# Shaping a minibinder against RuvC

RuvC is a crossover junction endodeoxyribonuclease, a bacterial enzyme that cuts Holliday junctions during DNA recombination. The target here was a RuvC sequence from the bacterial candidate phyla, possibly a single domain of the protein. Its binding site ran along a largely hydrophobic helix with charged residues at the edges, and took in the preceding loop and part of a neighboring helix.

Target sequence: MSFLRVLGVDPGYGRTGLGVVDVTGGDATWVWHSVIDTSPESAFVERLAAVRNDVREAIRRFSPTVACVESLFFQTNAKTAMKVGMARGVIMLALADAGLPIVEVTPNQVKQGIAGWGNADKKQVQAMVTRLLKLANPPKPDDAADALALAIVGGLVHRQSRSIG

Starting minibinder, 68 residues: DNIDFLPDDARPFMKEVKRLGNLKFFKILLRNAEIIGSKEYGIDKFSKEDQEYVRGTKEYLEMLIAEQ

Predicted starting complex, target first:
């Protein structure tokens, strides 16, 4: 009947994926995707500000009503995990300041929701996103495809949480 | 104000967190640090230097929240 517009955000230290989809019933429709690239030569805090500003702009442009962010997942070292966590924190703050409900999903929930099983590899998930959104080509770069996957799964999860009375 | 207990490589990040942040941001970051610092995340598999980085960052965020 009506669609749910979801903003998916895939946090990263140097690159953050953004995806907007409309979810209706068992269908998803592509609206937009992009990435936020920040220079490794820029101060870390300037990179965080760029992420915040671009998330705020996506919200302004597309007026999503739900956001989905991937939960913190394993990194090779704690300093990298903390930096990714800070970027994620900036994203969550921008989403919360906009009044958006935030769905958090694990990597396994994304794989299960998109590919039908929790051990799907990254390329399998991206191929399924391409099919589900009826795109002519896989979204590039990979971070944008991941953000679109988050938007799809976030919509499904949000709809389930609201169906219980 | 006192940032001296933080490891050197955490200090620039946490100074900017204080400058840009608010209570909501500090709480979000603290939750992230608690996740990273948990057994479930695998904190004990990291070097002692990395574990100290996470602990110091968490303690600093707790201090910032308490100052609100």
């Amino acid at each position: 009947m009506s669609f749910l517009r979801v903003l998916g955000v895939d946090p990263g230290y140097g690159r953050t994926g953004l995806g907007v989809v409309d979810v209706t019933g068992g269908d998803a429709t592509w609206v937009w995707h992009s990435v936020i690239d920040t220079s490794p030569e820029s101060a870390f805090v300037e990179r965080l500000a760029a992420v915040r500003n671009d998330v705020r702009e996506a919200i302004r442009r597309f007026s999503p009503t739900v956001a989905c962010v991937e939960s913190l997942f394993f990194q090779t070292n704690a300093k990298t995990a903390m930096k990714v966590g800070m970027a994620r924190g900036v994203i969550m703050l921008a989403l919360a300041d906009a009044g958006l409900p935030i769905v958090e999903v694990t990597p396994n929930q994304v794989k299960q929701g998109i590919a039908g099983w929790g051990n799907a590899d990254k390329k399998q998930v991206q191929a399924m996103v391409t099919r589900l959104l009826k795109l002519a080509n896989p979204p590039k770069p990979d971070d944008a495809a991941d953000a679109l996957a988050l938007a799809i799964v976030g919509g499904l999860v949000h709809r389930q949480s609201r169906s219980i009375g | 104000d006192n940032i001296d207990f933080l490891p050197d490589d955490a200090r620039p990040f946490m100074k900017e967190v204080k400058r840009l942040g608010n209570l909501k941001f500090f709480k979000i970051l603290l939750r992230n640090a608690e996740i990273i610092g948990s057994k479930e995340y695998g904190i004990d598999k990291f070097s002692k230097e990395d574990q100290e980085y996470v602990r110091g960052t968490k303690e600093y965020l707790e201090m910032l929240i308490a100052e609100q």

All structures and binding outcomes described here were computed, and none was measured in an experiment.

In the starting model, the binder's helix 2 lay along the target from L72 to L93. Helix 1 reached target F44, V45 and M86, while helix 3 covered target A78, K79 and M82. The loop between binder helices 2 and 3 met the target's own loop around F74. Each new design was made from, and compared with, the best one so far, called the working design.

## Helix 2 and the loop that follows it

I28M was expected to weaken binding. On binder helix 2, I28 had rested against target G89, M92 and L93, and with methionine there the binder could not be placed reliably. Glycine leaves a shallow hollow on a helix surface, which a compact, branched isoleucine may fill better than a long, flexible methionine. The starting sequence remained the working design.

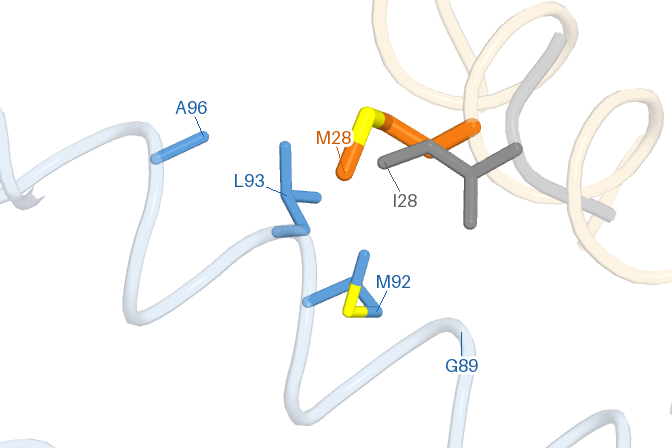
I28M beside target G89, M92, L93 and A96, with the old side chain in gray, the new one in orange and target residues in blue. Each close-up shows one of several predicted models, with close polar atoms joined by dashes; some don't hold up in repeat predictions, and the text doesn't count them.

The F46S mutant was predicted to bind about as well as the working design. In the binder's loop, F46 had leaned on target F74, N77 and A78. Serine only grazed A78, and binder Y41 lost its hydrogen bond to the backbone of target Q75. Those contacts apparently added little at this stage, but serine offered no gain and was not kept.

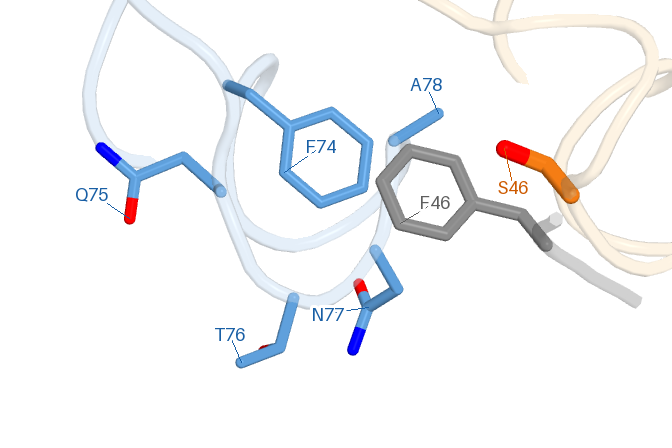
F46S beside the target stretch from F74 to A78.

Against the target, the Y41L+D50E form was predicted to perform worse than the working design. Binder loop residue Y41 had nestled among target L72, F73, F74 and A81 and hydrogen-bonded to the backbone of F73 and Q75. On helix 3, D50 had bonded to the backbone of target A78. The variant gave no dependable model of the complex. Leucine lacks tyrosine's ring and hydroxyl, and glutamate moves the acid farther out, so either could have spoiled the fit. Both were dropped.

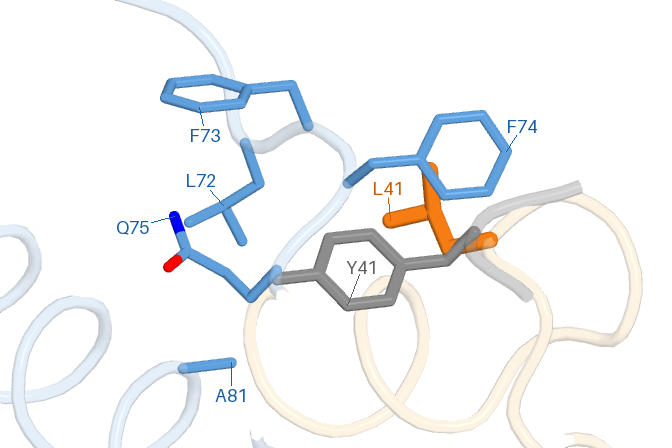
Y41L among target L72, F73, F74, Q75 and A81.

## Helix 1 and the target's M86

Due to M14F, the modelled interaction was reinforced. The methionine on binder helix 1 had only brushed target M86, whereas phenylalanine settled against it. Aromatic rings pair well with methionine's polarizable sulfur, and this seems to have outweighed the loss of binder E16's contact with target V45 and binder E49's salt bridge to target K79. M14F entered the working design.

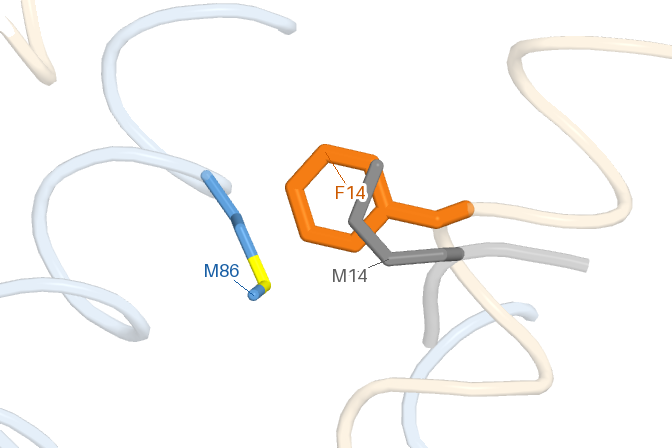
M14F next to target M86.

A10I was expected to weaken binding. One turn earlier on binder helix 1, alanine had scarcely reached target M86, while isoleucine pressed against target F44, K83 and M86. The added contacts do not explain the decline, though they show that touching more of the target need not help. A10 stayed.

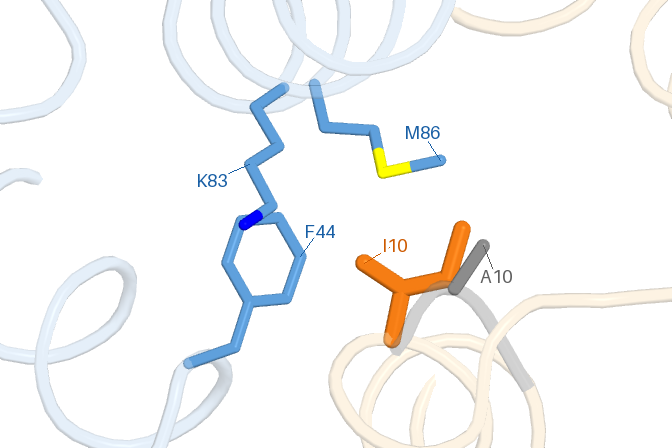
A10I with target F44, K83 and M86.

The F14V mutant was predicted to bind far less avidly than the working design. The binder lost the ring that had lain against target M86, and no trustworthy binding arrangement emerged. Valine is shorter than either phenylalanine or methionine and less comfortable in a helix, so it may have cost both reach and helix stability. F14 was retained.

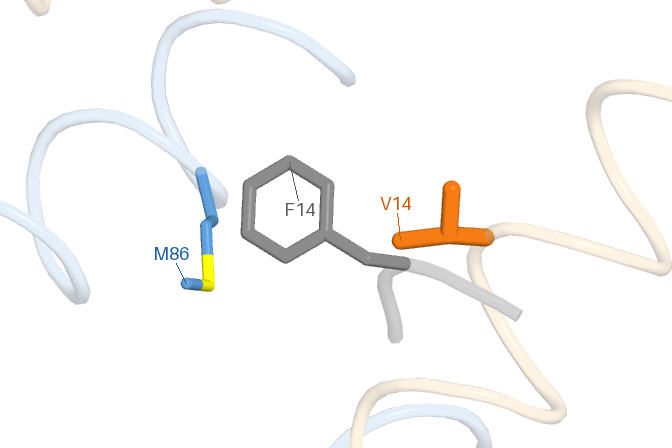
F14V near target M86, with the variant laid onto the earlier design's pose.

## Helices 2 and 3 along the central target helix

Against the target, the R31E form was predicted to perform on a par with the working design. On binder helix 2, R31 had formed a salt bridge with target E104 but also sat near the like charge of target R88. Glutamate made no lasting contact with the target. Losing an attraction and a repulsion together may have evened out, and the working design kept R31.

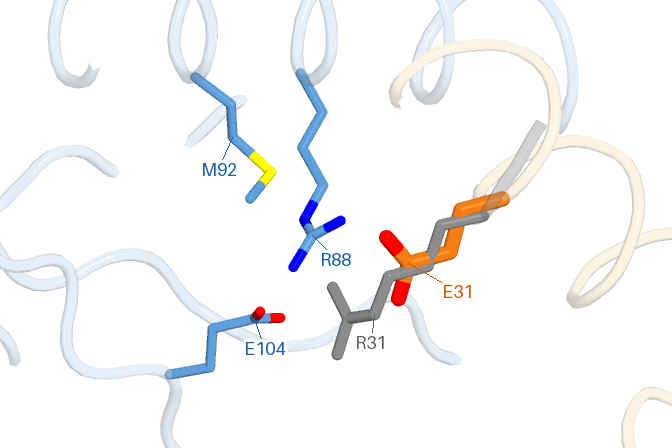
R31E with target R88, M92 and E104.

Due to I35P, the computed interaction was undermined. I35 on binder helix 2 had touched target L72, and proline found no stable partner. Nearby contacts shifted too: binder N32 traded its packing against target L72 for R88, binder F46 moved from target F74 to T76, and binder A33 met target M82. Proline cannot donate a backbone hydrogen bond, so it probably distorted the helix as well as removing a hydrophobic contact. It was discarded.

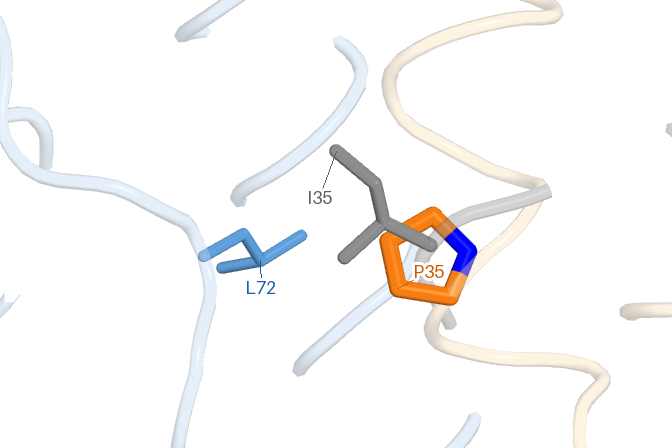
I35P beside target L72.

Y53G was expected to weaken binding. The tyrosine on binder helix 3 had lain across target K79 and M82, and glycine left both contacts unfilled, although binder A10 gained one with target F44. A ring can cover methionine and the hydrocarbon stem of lysine, whereas glycine offers no side chain and tends to loosen helices. Either effect could account for the result, and Y53 stayed.

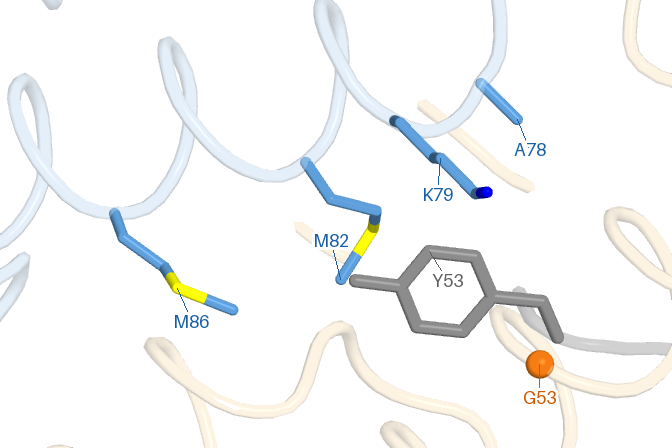
Y53G with target A78, K79, M82 and M86.

The N22L+I28T mutant was predicted to bind far less avidly than the working design. N22, in the binder loop before helix 2, had only skimmed target L93, while I28 had sat on target G89, M92 and L93. The variant's position on the target was uncertain. A smaller, polar threonine on that hydrophobic patch is a plausible cause, in keeping with the poor showing of I28M, but N22L was never tried alone. Neither was carried forward.

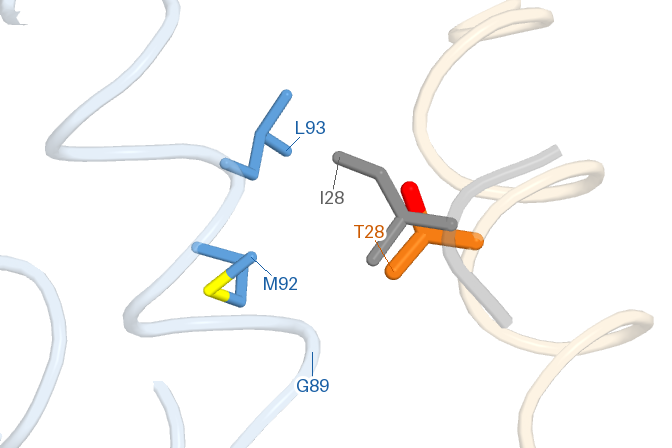
I28T facing target G89, M92 and L93.

Against the target, the N32E form was predicted to perform far better than the working design. On binder helix 2, asparagine had touched target L72 and hydrogen-bonded to target R88 and the backbone of G85. Glutamate instead lay against G85 and R88 and formed a salt bridge with the arginine. Its negative charge and extra reach probably made it a better partner for this positive residue at the edge of a hydrophobic surface. The working design now carried M14F+N32E.

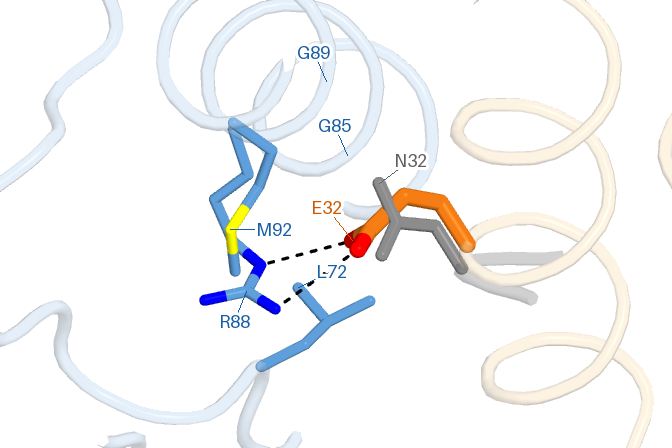
N32E with target L72, G85, R88, G89 and M92.

## Around the target's A78 and M82

Due to V54L, the modelled interaction was severely undermined. Valine on binder helix 3 had contacted target M82, but leucine met target A78 instead. Binder Y53 also picked up A78, and binder A33 touched M82. The longer side chain may not have fitted where valine sat, nudging helix 3 into a less favorable position. V54 was kept.

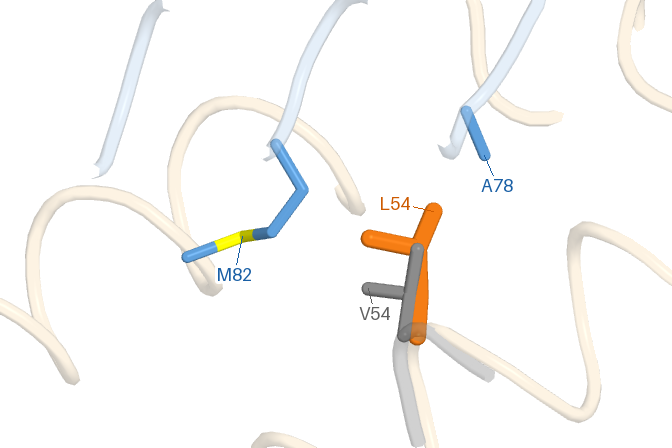
V54L with target A78 and M82.

I36F was expected to weaken binding sharply. I36, late in binder helix 2, had spanned target L72, A81 and M82, while phenylalanine reached only A81. The losses spread: binder E32 came off target G85, and binder Y41 lost both its contact with target A81 and its hydrogen bond to the Q75 backbone. This suggests that the bulky ring wedged apart a closely fitted region. I36 remained.

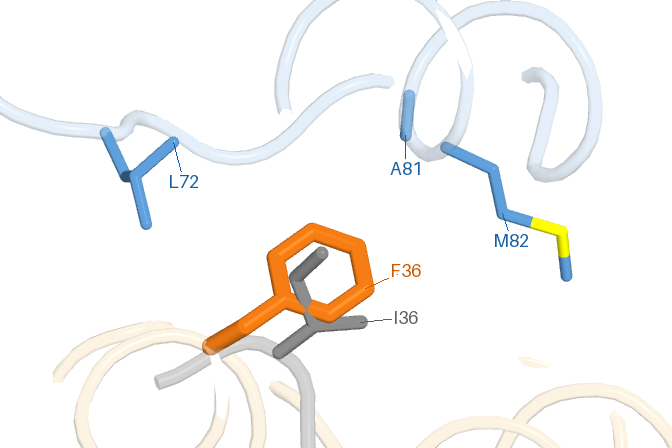
I36F among target L72, A81 and M82.

The F46L mutant was predicted to bind less avidly than the working design. By then, F46 in the binder's loop touched target F74, T76, N77 and A78. Leucine kept only T76 and N77, and binder D50 lost a salt bridge to target K79. Reduced size alone is a poor explanation, because the even smaller serine had been tolerated, albeit in the starting sequence. The contacts leave that difference unresolved, and F46 stayed.

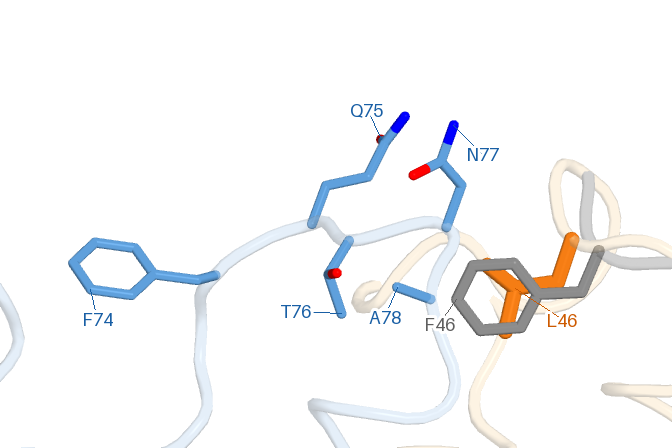
F46L alongside target residues F74 to A78.

## Around the target's K79, K83 and R88

Against the target, the P7D+F14M form was predicted to perform better than the working design. P7, in the binder loop before helix 1, had hardly reached target K79, whereas aspartate formed a salt bridge with target K83. Position 14 returned to methionine and to a glancing contact with target M86. Binder D9 gained contacts with target F44 and K83, and binder A10 with M86, while binder D50 lost its salt bridge to K79.

The new charge pair is a tempting explanation, since phenylalanine had earlier outperformed methionine, but P7D was not tested alone and the gain belongs to the combination. Both substitutions entered the working design.

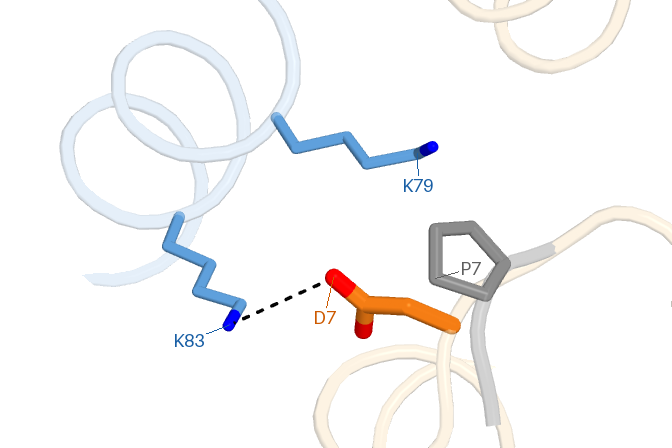
P7D near target K79 and K83.

Due to D7F+E32D, the computed interaction was greatly undermined. Phenylalanine at binder position 7 lay against target K79 and K83 but could not replace the salt bridge. On helix 2, aspartate kept the salt bridge to target R88 and the contact with G85, but its shorter side chain nestled against target L72 instead of R88. The lost charge, the shorter reach or both may have been responsible. D7 and E32 were retained.

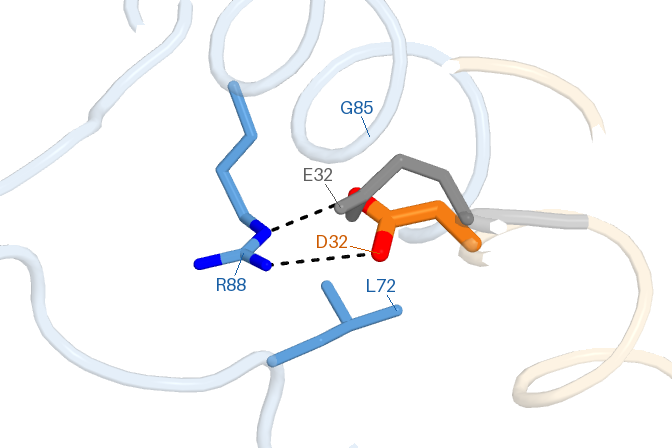
E32D with target L72, G85 and R88.

Y53W was expected to weaken binding. On binder helix 3, tryptophan touched target K79 and M82 just as tyrosine had, and binder M14 gained a contact with target M86, so the contacts give no clear reason. Together with Y53G, the result suggests a spot suited to a ring of about tyrosine's size. Y53 was kept.

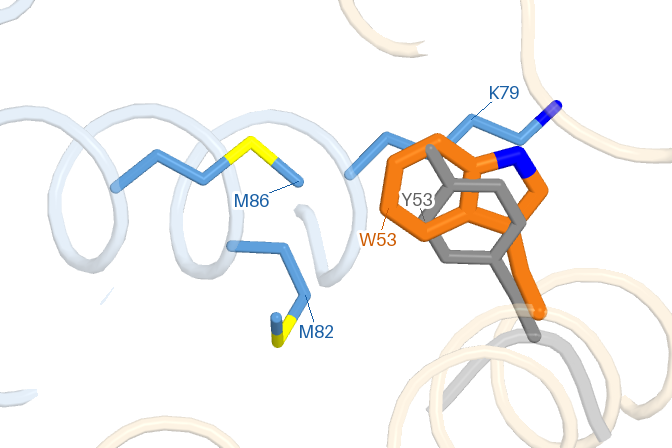
Y53W with target K79, M82 and M86.

## The whole interface

The best design overall carried P7D+N32E relative to the start, with position 14 back at its original methionine. It was predicted to bind far better than the starting minibinder, and its interface was modelled with confidence.

Final sequence: DNIDFLDDDARPFMKEVKRLGNLKFFKILLREAEIIGSKEYGIDKFSKEDQEYVRGTKEYLEMLIAEQ

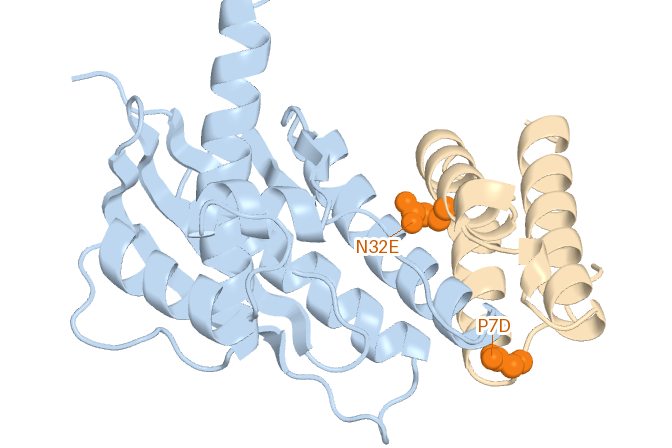
The final complex, with the target in pale blue, the binder in pale orange and the side chains changed by P7D+N32E as orange spheres.

## What this RuvC surface wants

The predictions favored acidic side chains facing the target's positive charges. The clearest case was glutamate at binder position 32, paired with target R88. Aspartate at position 7, opposite target K83, was also favored, though only as part of a double substitution.

The hydrophobic center appeared to need a close fit. On the binder, the predictions favored isoleucine at 28 over target G89, M92 and L93, isoleucines at 35 and 36 against target L72, and tyrosine at 53 and valine at 54 on target M82. Binder Y41 and D50 hydrogen-bonded to the target's backbone and fared better kept than replaced together. Binder F13 and F25 covered more hydrophobic surface but were never varied. Position 14 accepted phenylalanine or methionine, depending on context, and position 31 tolerated a charge reversal.

The predictions argued against larger side chains at binder positions 10, 36, 53 and 54, and against methionine at 28 or leucine at 46. They also disfavored valine at 14, proline at 35 and glycine at 53, each of which replaced a side chain that touched the target with a residue less suited to a helix.